# Side-chain replacements in a minibinder against Rhophilin associated tail protein 1

The target was Rhophilin associated tail protein 1 from Artiodactyla.

Target sequence: MPQTDKQICIPPELPELLKQFTKAAIRSQPQDLIQWAAEYFGAMSRGEIPPVRERSERVALSNWAELTPELLKILHSRVGGRLIVHADELAQMWKVLNLPTDLFNSVMNVGRFTEEIEWLKFLALACSSLGVTIAKTLKIVCEVLSSDHDSGPPRIPFSTFQFLYTYIAEVDGEISASHVSRMLNYIEQEVIGPDGLIKVNDFTQNPRVRLE

Starting binder sequence: PTLQEILDRLARMAARELQARTPPEKERAAQRVQAALLALVPGDEETREIINRIFDRVIERIRRAQ

Predicted starting complex, target first:
């Protein structure tokens, strides 16, 4: 085929490295792209980028603004204890925090939210993108909800936990209603204390609590 | 050429282009860097499109700054 273009021997690693460069450039939105490119390729030429870049590569491979429990705590604080938040307001808060629009839209679709959003439901669904299991998801929700409290261990009213667990299990679709009822009854009767609060350790550290 | 040799060339080329001072010089510098990167991905249309988009934006910004 074309000998006319002088064969250029491209190392097989180079296309992926240039894709990484373009993604990093889009993410960084540098004020001076040439200066940034000089620094980027200079570092690569000198071998100064660590061999294991899981943290940097994870950030480069994930959304440009990764959702974190800390960002959810900020959102929760701005909701200010309201049960219902207007979708436009929540979308603006999301945008101010530079959170990924695709994730926001996914949560809205799964929750079938319209103009008024039940905050606890939205929060639970957003946390489910961070947690692999229902227990992990509920741990994160409890930690976010408890960020308004004193520095004591994360805890929420059992009625709130019951609402969240029931909702998350319903959305999951693989947990029977009888299993949910049985676990909630066990937790209410045997696990929580007289203050009516459930702590994260009550459902993460107790082998008799199996939320799935 | 080896991967290391190409990285060295890109580093030197980008560093050389930092000497551009005026907006026309900066535009030409951006175009030269763009061309050098495109030459390294001749069959990867997705990557080439992204490179073009990034550099077209930079060049437009330089033109507006005049």
């Amino acid at each position: 085929m074309p000998q006319t273009d002088k064969q250029i021997c491209i190392p097989p690693e180079l296309p992926e490295l240039l894709k990484q460069f373009t993604k990093a450039a889009i993410r960084s939105q540098p004020q001076d792209l040439i200066q940034w490119a000089a620094e980027y390729f200079g570092a690569m030429s000198r071998g100064e980028i660590p061999p294991v870049r899981e943290r940097s590569e994870r950030v480069a491979l994930s959304n440009w603004a990764e959702l974190t429990p800390e960002l959810l705590k900020i959102l929760h604080s701005r909701v200010g204890g309201r049960l219902i938040v207007h979708a436009d307001e929540l979308a603006q808060m999301w945008k101010v925090l530079n959170l990924p629009t695709d994730l926001f839209n996914s949560v809205m679709n799964v929750g079938r939210f319209t103009e008024e959003i039940e905050w606890l439901k939205f929060l639970a669904l957003a946390c489910s993108s961070l947690g692999v299991t229902i227990a992990k998801t509920l741990k994160i929700v409890c930690e976010v909800l408890s960020s308004d409290h004193d520095s004591g261990p994360p805890r929420i009213p059992f009625s709130t936990f019951q609402f969240l667990y029931t909702y998350i299990a319903e959305v999951d679709g693989e947990i029977s209603a009888s299993h949910v009822s049985r676990m909630l009854n066990y937790i209410e009767q045997e696990v929580i204390g007289p203050d009516g609060l459930i702590k994260v350790n009550d459902f993460t550290q107790n082998p008799r609590v199996r939320l799935e | 050429p080896t991967l290391q040799e190409i990285l060295d060339r890109l580093a030197r080329m980008a560093a050389r282009e930092l000497q551009a001072r005026t907006p026309p010089e900066k535009e030409r510098a951006a175009q030269r860097v763009q061309a050098a990167l495109l030459a390294l991905v001749p069959g990867d249309e997705e990557t080439r499109e992204i490179i073009n988009r990034i550099f077209d934006r930079v060049i437009e910004r330089i033109r507006r700054a005049q």

Every structure described here, and every gain, loss or neutral effect, was estimated by computation rather than measured.

## A14L, A15G and F55L

In the binder's first helix, A14 rested against target A38 and A15 grazed it, while F55 in the third helix lay against target L33. The predicted effect of A14L, A15G and F55L together was negative, so the starting design remained the template. No reliable pose emerged. Leucine may have crowded position 14, or glycine may have loosened the helix, but the replacements could not be judged separately.

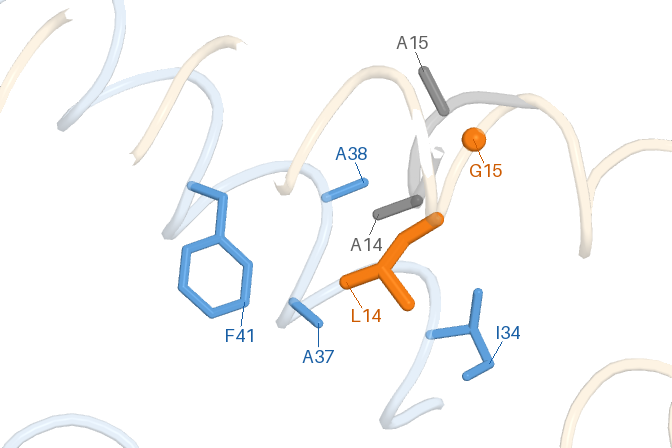
A14L and A15G near target I34, A37, A38 and F41, with old side chains in gray, new ones in orange and target residues in blue. The close-ups each come from a single predicted structure, whose polar contacts are dashed; the text goes by what most predictions agree on, which may be fewer bonds.

## E17D, L40R and F55W

This variant altered each helix of the binder: E17 had brushed target I34, L40 had packed against target L14 and L18, and F55 had met target L33. It was inferior to the template by the score, and its placement was uncertain. A charged arginine facing leucines was a plausible cause, although E17D and F55W may have contributed.

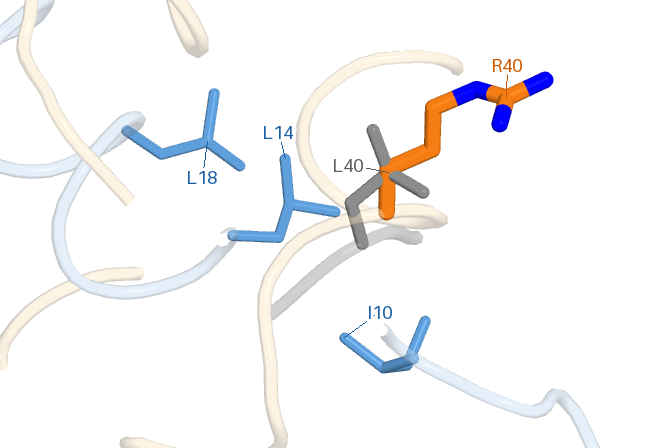
L40R beside target I10, L14 and L18.

## R61T

R61, late in the binder's third helix, made only glancing contact with target P30 and Q31. Threonine here had a negative predicted effect and left no dependable pose. Such light contacts did not explain the loss, though a β-branched residue may have suited the helix less well than arginine.

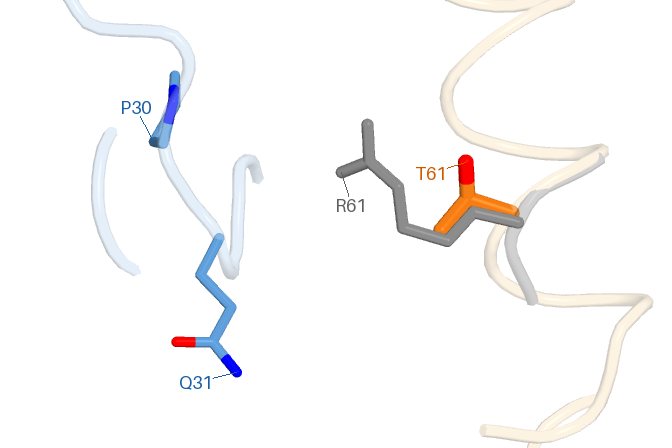
R61T near target P30 and Q31.

## L40E

Glutamate replaced L40, which sat in the binder's second helix against target L14 and L18. By the score, the variant was inferior, and it could not be placed with confidence. Burying a carboxylate among leucines would strip away its water without supplying a polar partner, a penalty that may also have applied to the earlier arginine.

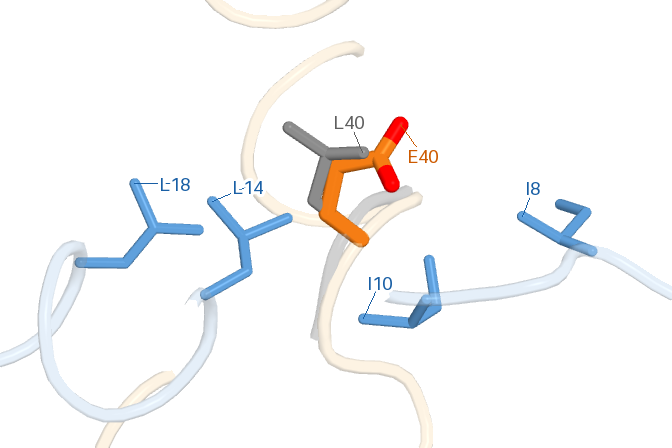
L40E with target I8, I10, L14 and L18.

## L7S, E17F and V41M

In the binder's first helix, L7 contacted target M44 and E17 skimmed target I34, while the loop residue V41 lay against target P15 and L18. Changing them to serine, phenylalanine and methionine, respectively, was predicted to have a negative effect. The new contacts were unresolved. Serine may have given up useful nonpolar packing, but its share of the loss was unknown.

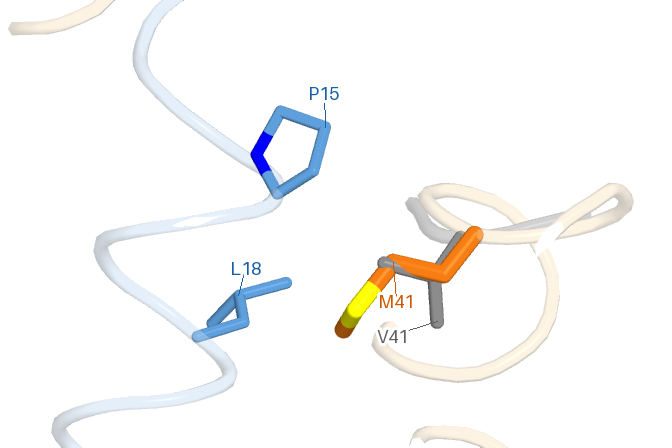
V41M beside target P15 and L18.

## L3W, A15M and D44Q

Binder L3 nestled against target P11, L14 and L17, and A15, further along the first helix, just reached target A38. The binder's loop residue D44 formed a salt bridge with target K19. The combined variant proved inferior by the score and yielded no trustworthy pose. The bulk of tryptophan or methionine, or the loss of charge with glutamine, could each have been responsible.

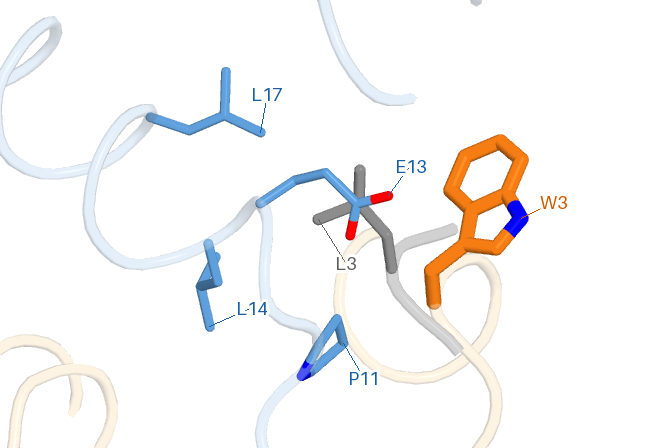
L3W among target P11, E13, L14 and L17.

## P1F, L7M and L10A

The binder's terminal P1 touched target C9, while L7 and L10 in the first helix met target M44 and F41, respectively. For the three replacements together, the predicted effect was negative, and the binding geometry was uncertain. Alanine at position 10 may have left a gap beside the target's aromatic ring, although it was not tested alone.

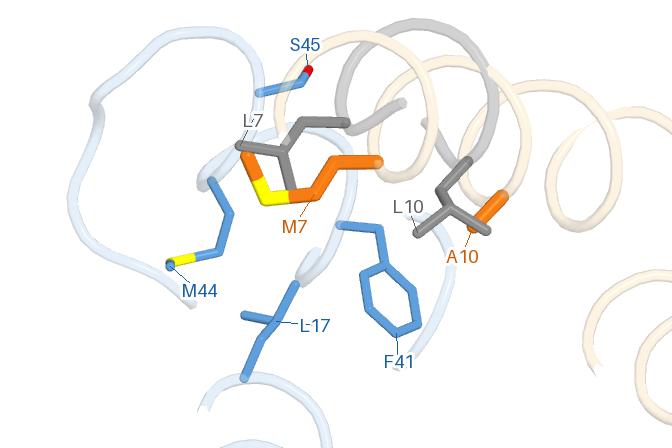
L7M and L10A with target L17, F41, M44 and S45.

## T47D, I54L and F55V

Along the binder's third helix, T47 leaned on target K19, I54 on target T22, I26 and L33, and F55 on target L33. This variant was inferior to the template by the score. No firm pose showed whether aspartate reached the lysine. Any attraction between them may have been outweighed by reshaping the hydrophobic face with leucine and the smaller valine.

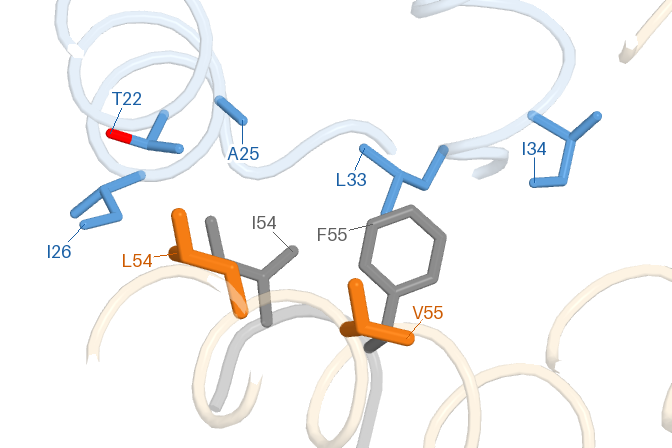
I54L and F55V facing target T22, A25, I26, L33 and I34.

## I50F

Phenylalanine replaced I50, which packed against target T22 and I26 from the binder's third helix. The predicted effect was positive, and the variant became the template. F50 kept the same partners, which suggested that its broad ring covered the threonine methyl group and the isoleucine side chain more fully.

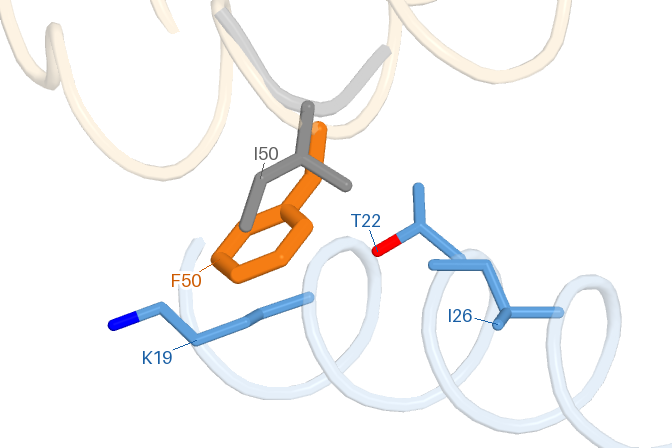
I50F beside target K19, T22 and I26.

## L10Y

On the template carrying F50, tyrosine replaced L10, a first-helix residue resting on target F41. The result was far inferior by the score and was set aside. With no credible pose, the cause could only be inferred: the ring may have been too large, or its hydroxyl buried without a partner. Taken with the earlier variant containing L10A, this hinted at a site suited to a medium-sized aliphatic residue.

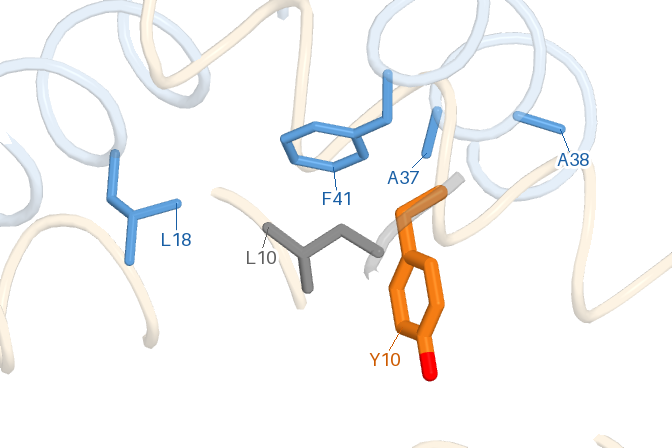
L10Y among target L18, A37, A38 and F41.

## V58E

V58, in the binder's third helix, made a nonpolar contact with target L33. Its replacement by glutamate had a strongly positive predicted effect and was carried forward alongside F50.

E58 still packed against target L33 and now also formed a hydrogen bond to its backbone, despite the like charge of target D32 nearby. Elsewhere, binder A30 gained contact with target I34, and binder R61 hydrogen-bonded to the backbone of target Q31. These additions probably outweighed the repulsion, and removing a β-branched valine may also have steadied the helix.

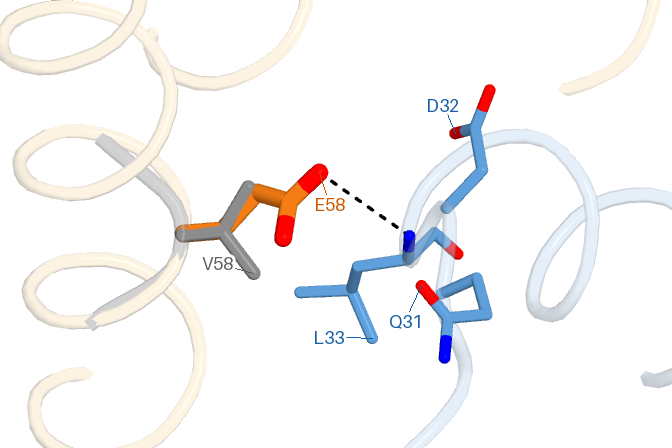
V58E next to target Q31, D32 and L33.

## D8K, A15L and L40I

In the binder's first helix, D8 hydrogen-bonded to target S45 and A15 lay at the edge of target A38. In the second, L40 covered target L14 and L18. Jointly, the replacements had a large negative predicted effect, and none was kept. The pose was unreliable. Lysine may have broken the bond to serine, or either of the other side chains may have fitted poorly.

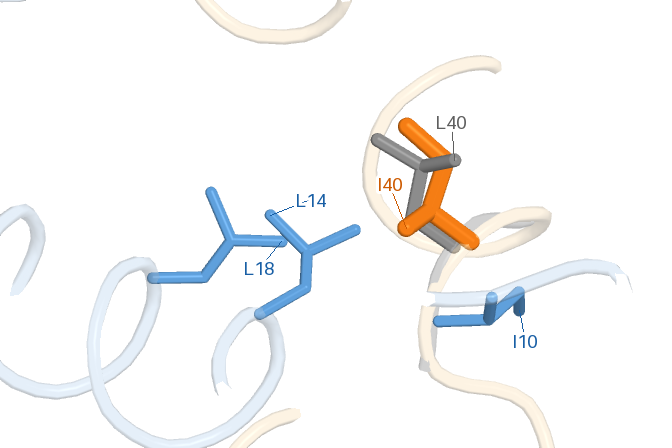
L40I beside target I10, L14 and L18.

## D56N

D56, in the binder's third helix, had no persistent contact with the target. Asparagine left the score essentially level, and the template kept aspartate. N56 found no lasting partner either, so the charge here probably mattered little to recognition.

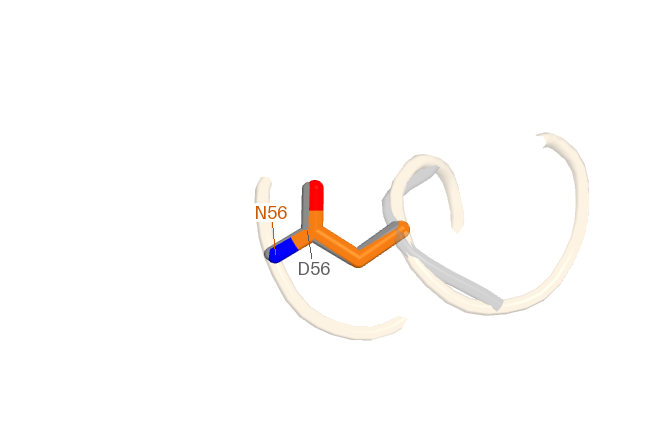
D56N, with no target residue near enough to be drawn.

## I51V

Binder I51, also in the third helix, touched target T22. Shortening it to valine was about neutral in its predicted effect, and isoleucine was retained. V51 preserved the contact, suggesting that the extra carbon was dispensable. A hydrogen bond appeared between binder R57 and target Q29 without evident net benefit.

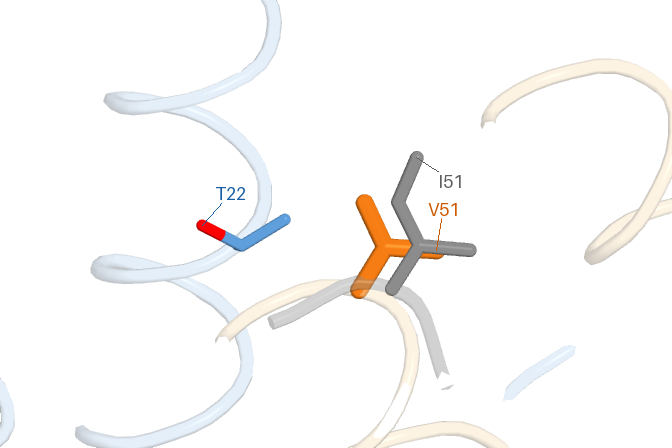
I51V against target T22.

## L18A, D44Y and E58H

The binder's L18, in the first helix, packed against target I34, Q35 and A38. Its loop residue D44 by now only brushed target P15 and K19, and its E58 bonded to the backbone of target L33, close to target D32. With alanine, tyrosine and histidine at these respective positions, the variant was superior by the score and became the template.

A18 retained target I34 and Q35, Y44 settled on target P15, and H58 lay against target D32 and L33 without the backbone bond. Binder F55 gained target I34, and binder R61 bonded to the backbone of target P30. Binder P1 lost its contact with target C9, as did binder L37 with target F21. Relief of charge repulsion and added packing by tyrosine were both plausible benefits, but no single replacement could be credited.

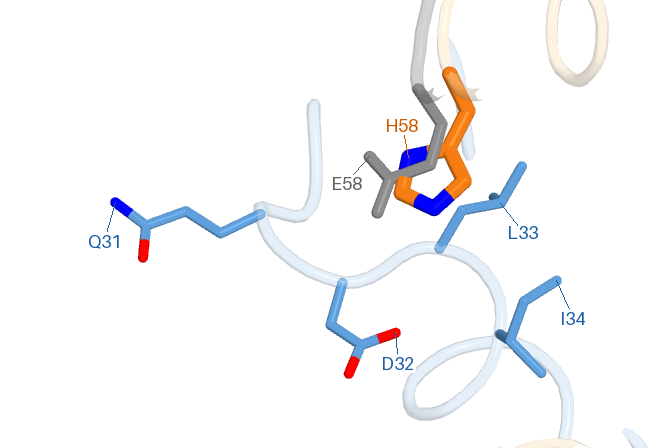
E58H beside target Q31, D32, L33 and I34.

## The resulting design

The best design overall carried L18A, D44Y, I50F and V58H relative to the start. It was far superior to that design by the score, and its interface was predicted with confidence.

Final binder sequence: PTLQEILDRLARMAAREAQARTPPEKERAAQRVQAALLALVPGYEETREFINRIFDRHIERIRRAQ

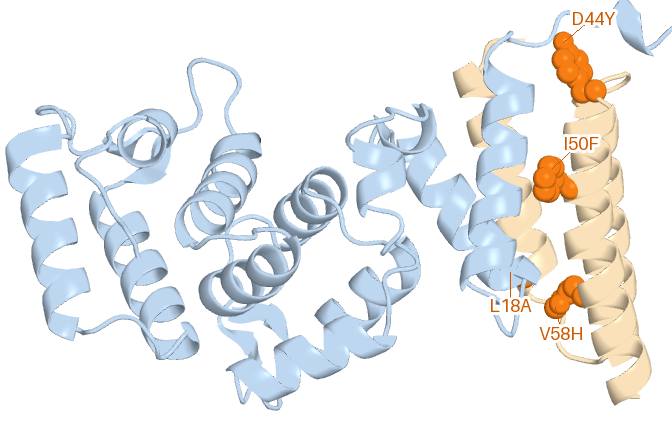
The whole final complex, with the target in pale blue, the binder in pale orange and side chains that differ from the start as orange spheres.

## What the target wants from a binder

The predictions favored a broad, closely fitted hydrophobic face. Binder L3, I6 and L7 covered target P11, L14, L17 and M44, while binder L10, A11 and L37 surrounded target F41. Leucine was preferred to tyrosine at binder position 10, and to glutamate at position 40, opposite target L14. In the third helix, an aromatic residue at position 50 was favored over isoleucine against target T22 and I26, and binder I54 and F55 extended the nonpolar surface to target L33 and I34.

Polar contacts bordered this face in the model: binder Q4 and D8 with target S45, binder E46 with target K19, and binder T47 and R61 with the target backbone. At binder position 58, the predictions favored a polar side chain that could still pack on target L33, either glutamate or, in company with A18 and Y44, histidine. Binder positions 51 and 56 tolerated conservative replacements.

The predictions argued most directly against tyrosine at binder position 10, negative charge at 40 and threonine in place of R61. Variants that changed binder L7, A15 or F55 were also disfavored, but each carried other replacements, so those cautions were less certain.